Changing a minibinder against a Hallerella helix-turn-helix protein

A tryptophan, with leucines to one side and glutamates to the other, marked the site studied here on a helix-turn-helix protein from Hallerella. A 71-residue minibinder was altered against this site, each mutant being made from and compared with the best design so far, called the working design. All structures and effects on binding came from computation rather than experiment.

The target sequence, possibly one domain of the protein: MAILIPLEVMTERPLANRILRDVLIYLRKEQNISQETLAKLSDVSRTHISRLETCAESATLETLSKILQGTGTSWETFGALMEQMQQKQLGNSPLSMVAEPKGPHWSEKL

The starting binder: SNKDEDDLMEALRNDDDEGMAKFIRKEVGVDKKADIQRVIKMAKLLFDLFGDDFKQLLPHFVKYHKMVLNN

Predicted starting complex, target first:
């Protein structure tokens, strides 16, 4: 589900939003769930999740908290993922060995 | 403390790396330049996302970096 970007907003989204996008996609795909299922687990609309995953808008702290809670992700694990994805975005480095999620294996027990 | 957290937020608003480093040395307890720079990068990233609301995350932010850098 792609959202068309208006011509006047063709500049890159801020780095932080791109990193958050990548963390959110990672969390969802690690649980092998759809955007619709994540929406149900987090009590956030699917449209809102789609916009976050396409960098069409930023998350509020409240929305992020709901997604972390719905995926069983601690703030500490979120921080680790943000740092890991930051390194990927800036360096384009092959740091694939750090892809293991930290903390509990939340994708298996909800 | 609230004063230390407010000083960090002001340092972030003013892009004052020395002010950020002061908070990090005191509250996270690290002295190595590389460790301080790592924590500054994450503070800036989260401040870019959340602005002043980042202050609500500071207990978790400090706890995380203590756990990964002081062990």

The binder initially used its third and fourth helices. On helix 3, Met42, Leu45, Leu49 and Phe50 covered a largely nonpolar target surface that included Ala16, Leu20, Leu61 and Met82, while Arg38 formed a salt bridge with target Glu83. On helix 4, Gln56, Leu57 and His60 lay across target Leu61 and Trp75, and Tyr64 hydrogen-bonded to target Glu83.

The first mutant, L57Y/Y64K, was predicted to bind far more weakly. Binder Tyr57 kept target Trp75 but lost Leu61, and binder Lys64 kept target Glu76 but lost Ala80 and Glu83. The binder also shifted, breaking its Arg38 salt bridge. Either change could have been responsible.

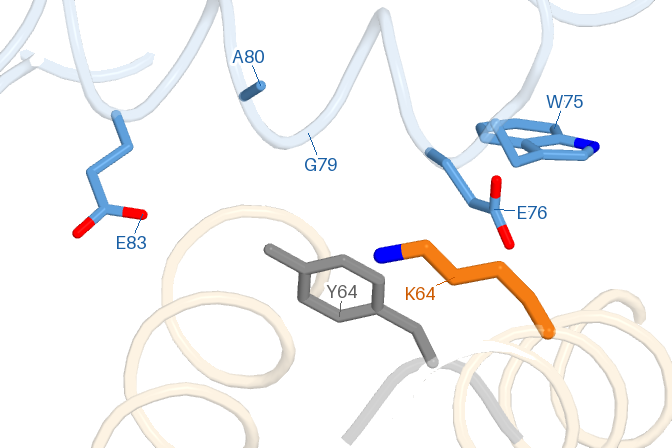
Y64K near target Trp75, Glu76, Ala80 and Glu83, with the old side chain gray, the new one orange and target residues blue. In every panel, a dashed line is a polar contact in that particular model; a bond that most other predictions lack is treated as absent in the text.

D48A/L69F ranked better and became the working design. On helix 3, Asp48 had only grazed target Ala16, whereas Ala48 rested against target Glu12 and made a backbone hydrogen bond to Arg13. Binder Phe69, like the leucine before it, had no lasting contact. Elsewhere, binder Lys41 reached target Gln86, binder Asp53 reached target Leu61, and binder His60 gained a hydrogen bond to target Glu76. Removing a negative charge near Glu12 plausibly helped, although neither change was tested alone.

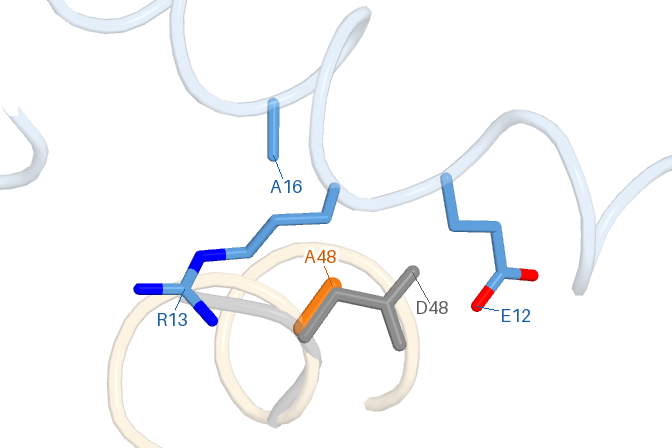
D48A beside target Glu12, Arg13 and Ala16, with the old binder laid onto the new pose.

K63H/Y64K ranked far worse. Binder His63 touched target Glu76, as the lysine had. Binder Lys64 formed a salt bridge with target Glu83 and kept Ala80, but gave up the tyrosine's contacts with Glu76 and Gly79, and binder Met67 also left Glu76. The new charge pair apparently could not offset the lost packing.

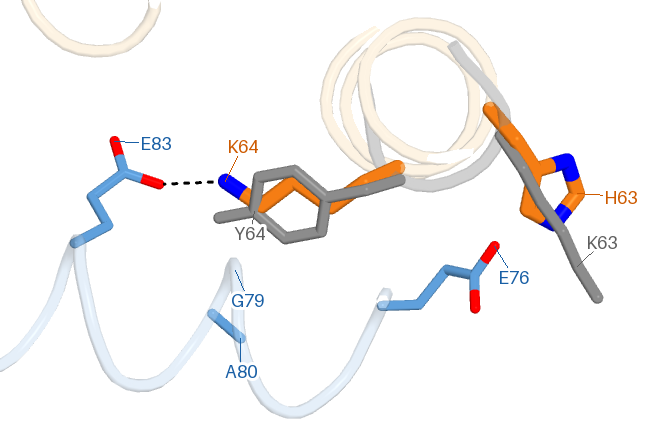
Y64K and K63H with target Glu76, Gly79, Ala80 and Glu83.

K33P left predicted binding about the same and was not kept. Neither lysine nor proline at this helix 3 position engaged the target steadily, which probably explained the tolerance.

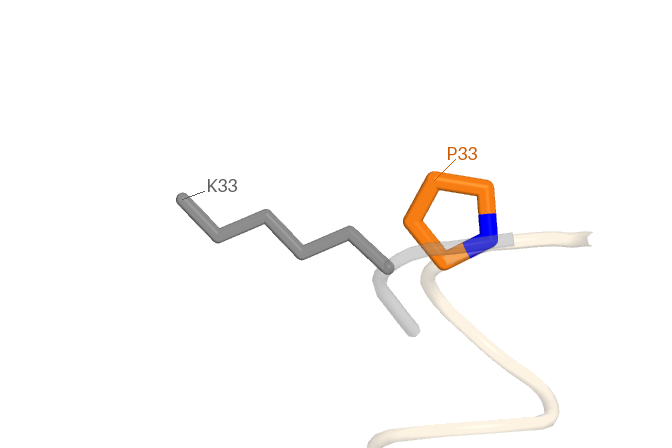
K33P, with no target residue near enough to be drawn.

With H60Y, predicted binding became much weaker. The binder's new tyrosine still lay against target Trp75, but the hydrogen bond to target Glu76 disappeared, as did binder Met67's contact there. Histidine's compact polar ring seemed able to serve both target residues in a way the longer tyrosine could not.

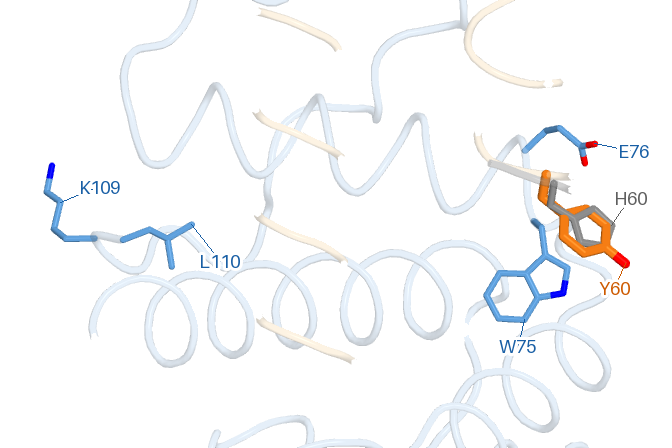
H60Y with target Trp75, Glu76, Lys109 and Leu110.

M42L/H60R ranked worse. Binder Met42 had nestled against target Met82 and Glu83, which the shorter leucine only brushed. Binder Arg60 stayed on target Trp75 but made no hydrogen bond to Glu76, despite its complementary charge. The binder's Lys41, Lys63 and Tyr64 also lost packing, and the cost could not be assigned to one change.

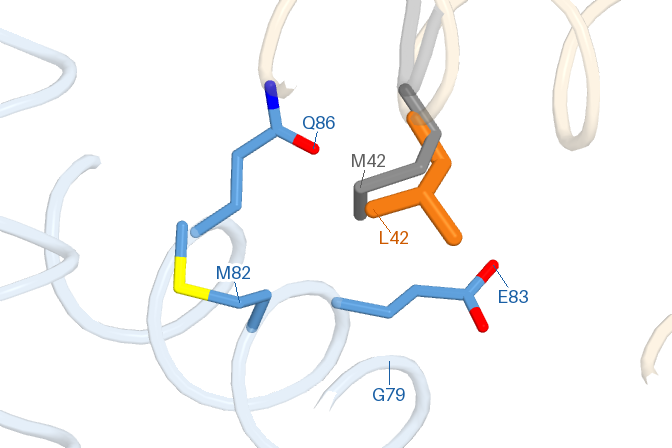
M42L with target Gly79, Met82, Glu83 and Gln86.

D15N/L49F was predicted to bind far more weakly. Binder position 15, in a loop, skimmed the target before and after. Binder Phe49 kept the leucine's contacts with target Ala16 and Leu20 and added Asn17 and Ala59, yet the binder's Arg38, Tyr64 and Met67 all lost packing. The larger ring may have gained local contact by unsettling the rest of the interface.

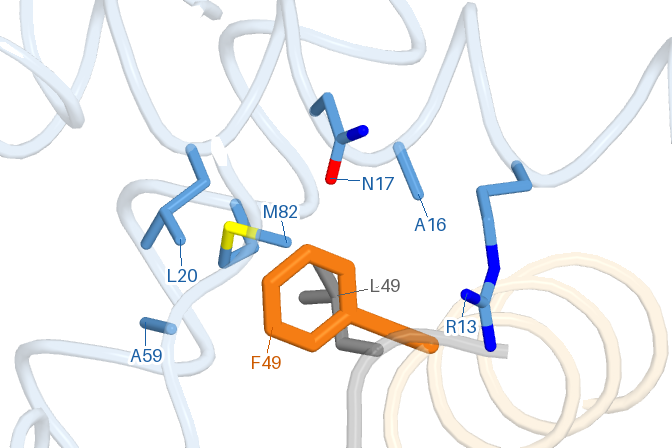
L49F among target Ala16, Asn17, Leu20 and Ala59.

K44V ranked about level with the working design and was set aside. On helix 3, valine settled against target Glu12, which the lysine had scarcely reached. The binder also picked up target Glu8, Val9 and Leu15, while its Leu45 lost target Met82. These fresh contacts brought no net benefit.

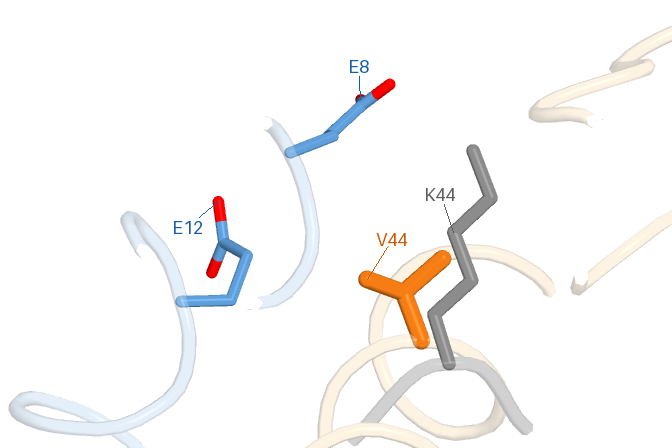
K44V next to target Glu8 and Glu12.

L45M/Y64H ranked much worse. Binder Met45 reproduced the leucine's contacts with target Ala16, Ile19, Met82 and Gln86. Binder His64, however, held only target Ala80, losing Glu76, Gly79 and the hydrogen bond to Glu83, and binder Met67 came off Glu76. This pointed toward position 64 without clearing the methionine.

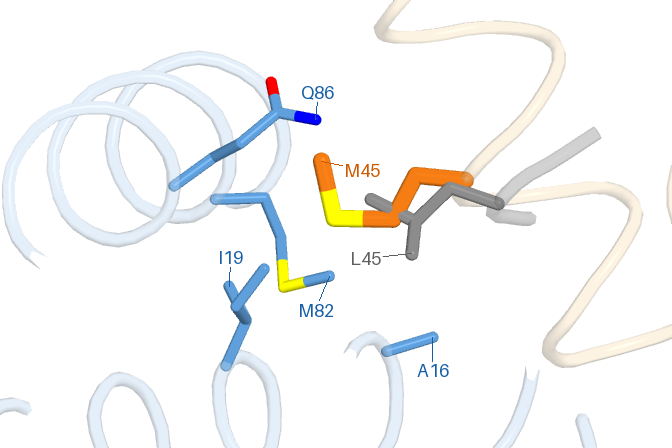
L45M with target Ala16, Ile19, Met82 and Gln86.

L49A greatly weakened predicted binding. Where binder Leu49 had covered target Ala16 and Leu20, alanine made only glancing contact. Binder Asp53 also left target Leu61, and binder His60 lost its hydrogen bond. A methyl group was probably too small for this nonpolar patch, and together with the phenylalanine mutant this suggested a need for intermediate size.

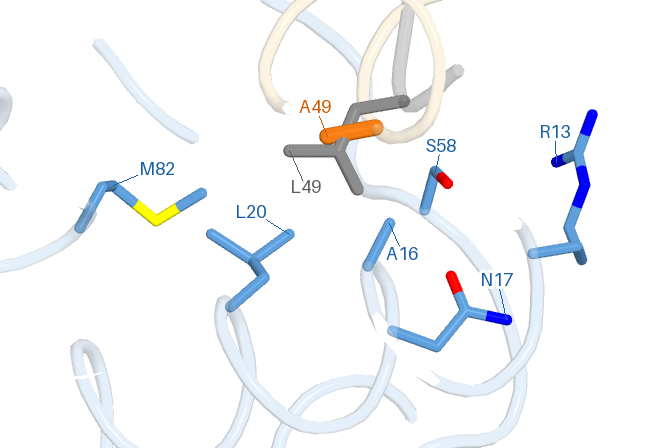
L49A with target Ala16, Asn17, Leu20 and Ser58.

The mutant A48N/H60N ranked far worse. Binder Asn48 touched and hydrogen-bonded to target Glu12 but lost the backbone bond to Arg13. Binder Asn60 had no stable contact, leaving both target Trp75 and Glu76. Asparagine is polar but lacks a ring to lay against tryptophan, though either change may have mattered.

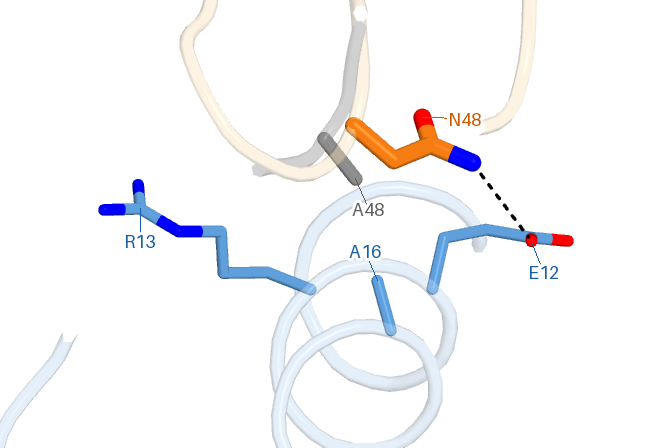
A48N beside target Glu12, Arg13 and Ala16.

F50H was predicted to bind much more weakly. Binder Phe50 had sat against target Thr60, Leu61 and Leu64. The mutant could not be placed reliably on the target, so its contacts were unknown, but a polar ring was likely a poor match for those leucines.

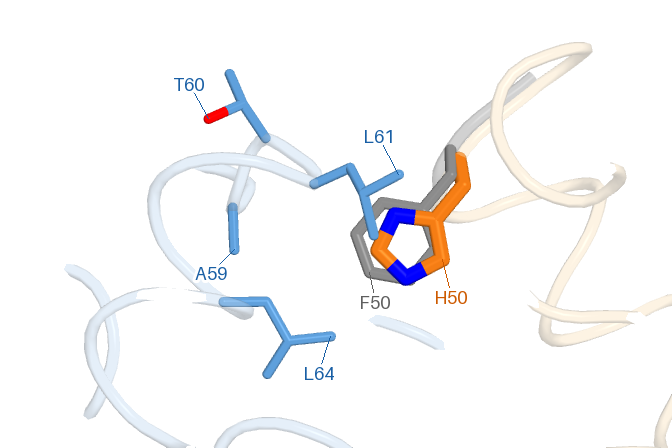
F50H with target Ala59, Thr60, Leu61 and Leu64.

M42L/Y64V ranked worse. This time binder Leu42 retained target Met82 and Glu83. Binder Val64 kept target Glu76 and Ala80 but lost Gly79 and, having no polar tip, the hydrogen bond to Glu83. Other contacts came and went along both helices, so the missing bond was only one possible cause.

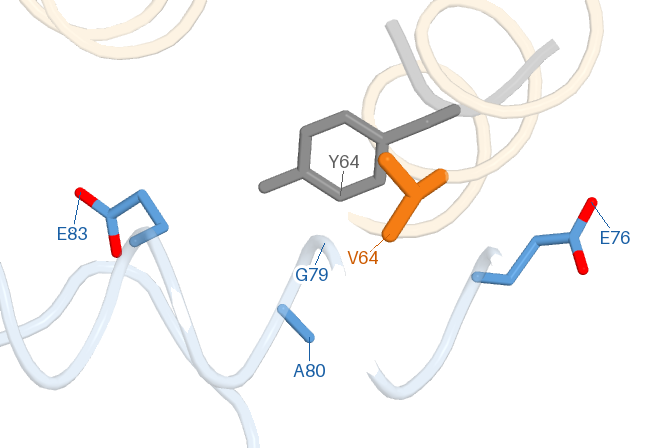
Y64V with target Glu76, Gly79, Ala80 and Glu83.

For D15A/Y64D, predicted binding was far weaker. The binder's loop position 15 lost a faint touch on target Pro6, and its Asp64 reached only target Glu76. Binder Lys63 gained a salt bridge to that glutamate, but binder His60 lost its hydrogen bond. A short acidic side chain was presumably ill suited to a surface flanked by glutamates.

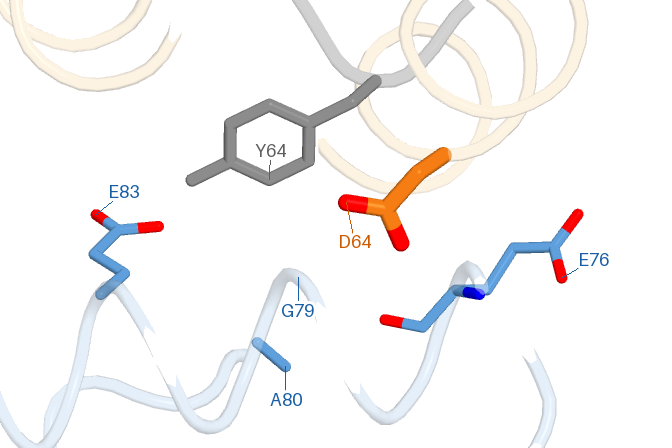
Y64D with target Glu76, Gly79, Ala80 and Glu83.

A48D/L57W ranked much worse. Restoring the binder's aspartate removed the contacts with target Glu12 and Arg13. Binder Trp57 still spanned target Leu61 and Trp75, but binder Leu45 lost target Gln86, and binder His60 again lost its hydrogen bond. The returning charge, the added bulk or both could have been at fault.

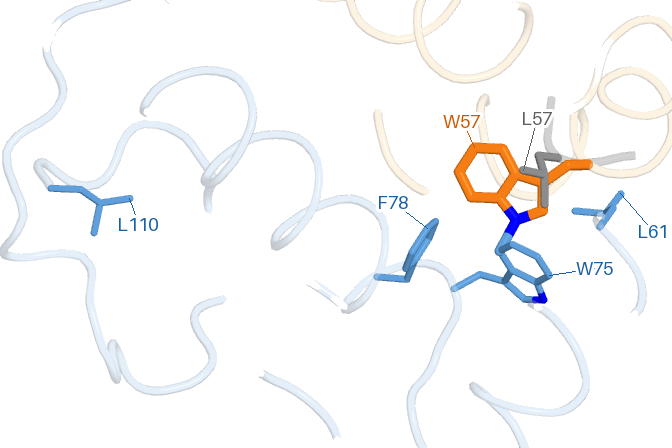
L57W with target Leu61, Trp75, Phe78 and Leu110.

H60F/F69L was predicted to bind far more weakly. Binder position 69 still made no steady contact. Binder Phe60 lay against target Trp75 and Glu76 but could not hydrogen-bond, and binder Met67 lost Glu76 even as binder Lys63 gained a salt bridge there. As with H60Y, an aromatic ring alone appeared insufficient.

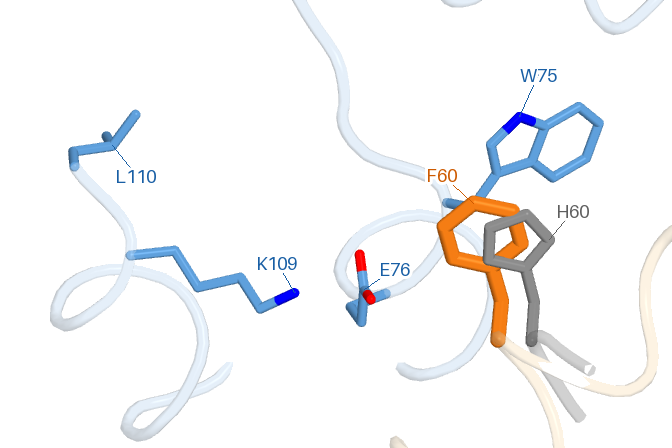
H60F with target Trp75, Glu76, Lys109 and Leu110.

N2S/L57F ranked far worse. Position 2, on binder helix 1, held no target residue in either form. Binder Phe57 kept target Trp75 but lost Leu61, while the binder's Arg38 lost packing and its His60 lost the hydrogen bond. Every aromatic tried at position 57 had fared badly, suggesting limited room, although each came with a second change.

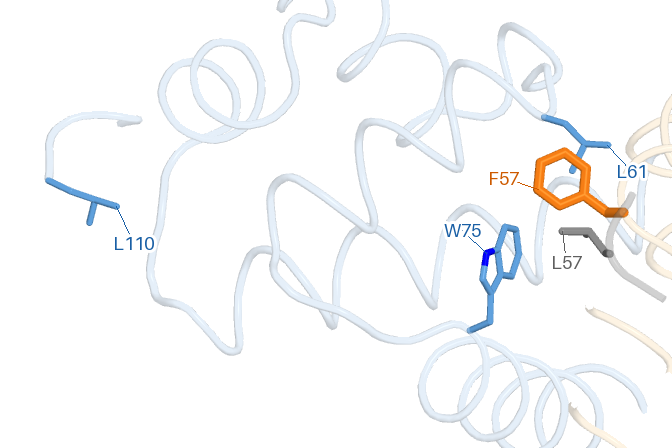
L57F with target Leu61, Trp75 and Leu110.

L46Y was predicted to bind more tightly and became the working design. On helix 3, Leu46 had hardly reached target Phe78 and Met82, whereas tyrosine packed against Phe78 with no contacts lost elsewhere. As a lone change, it earned the credit, probably because the longer aromatic side chain filled space that leucine had left open.

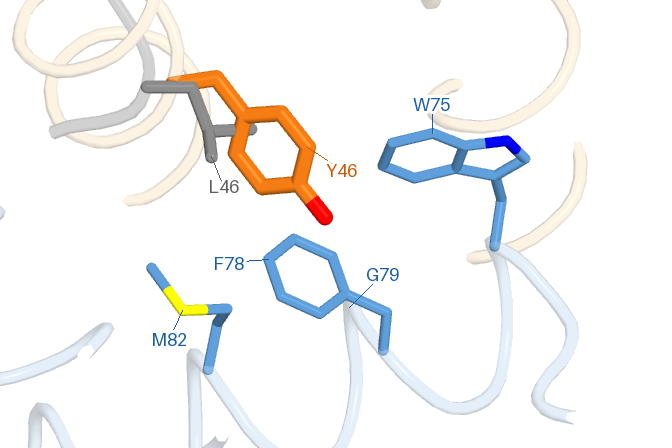
L46Y with target Trp75, Phe78, Gly79 and Met82.

Y64R ranked about the same and was not adopted. Binder Arg64 preserved the contacts with target Glu76, Gly79 and Ala80 and lay against Glu83, forming a salt bridge in place of the hydrogen bond, although binder Met67 lost Glu76. Unlike the other replacements here, arginine combined the tyrosine's broad packing with a polar link to Glu83, which may be why it was tolerated.

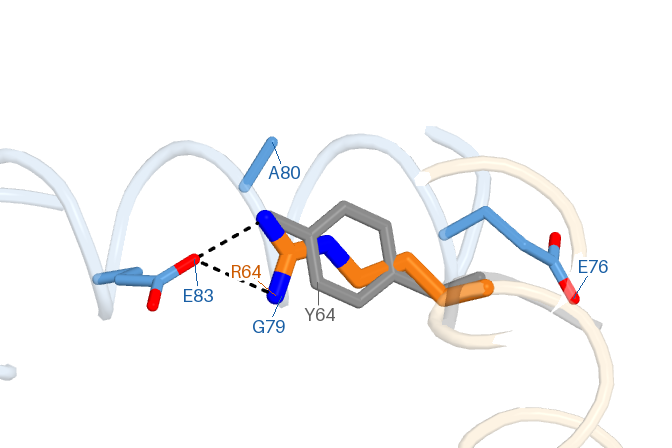
Y64R with target Glu76, Gly79, Ala80 and Glu83.

The best design overall carried D48A/L69F and L46Y. It ranked far better than the starting binder, and its interface was predicted with confidence.

Its sequence: SNKDEDDLMEALRNDDDEGMAKFIRKEVGVDKKADIQRVIKMAKLYFALFGDDFKQLLPHFVKYHKMVFNN

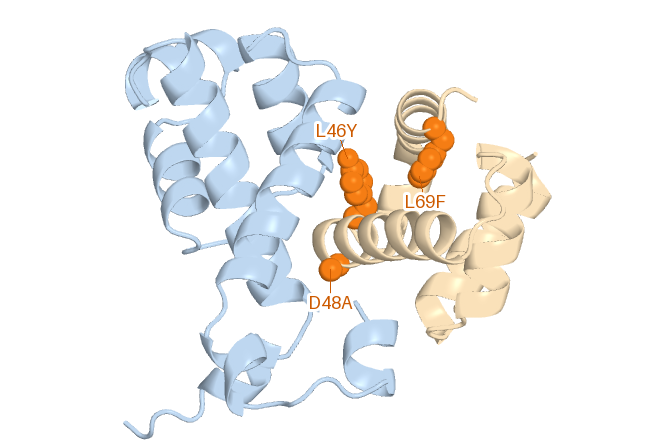
The final complex, with the target pale blue, the binder pale orange and side chains that differ from the start as orange spheres.

For this target, the predictions favored a closely fitted nonpolar core. On binder helix 3, that meant Met42 and Leu45 over target Met82, a medium-sized leucine at 49 against target Ala16 and Leu20, a nonpolar ring at 50 against target Leu61 and Leu64, and tyrosine at 46 reaching target Phe78. Small, uncharged alanine appeared to suit binder position 48, beside target Glu12 and Arg13, while binder Arg38 paired with target Glu83.

On helix 4, they favored leucine at 57 across target Leu61 and Trp75, histidine at 60 to touch target Trp75 while hydrogen-bonding to Glu76, and tyrosine or arginine at 64 to stretch from target Glu76 to Glu83. They argued against shrinking binder position 49, making 50 polar or replacing His60. With less certainty, because the changes came in pairs, they also disfavored aromatics at 49 or 57, acids at 48 or 64, and any side chain at 64 that gave up either the broad packing or the link to target Glu83.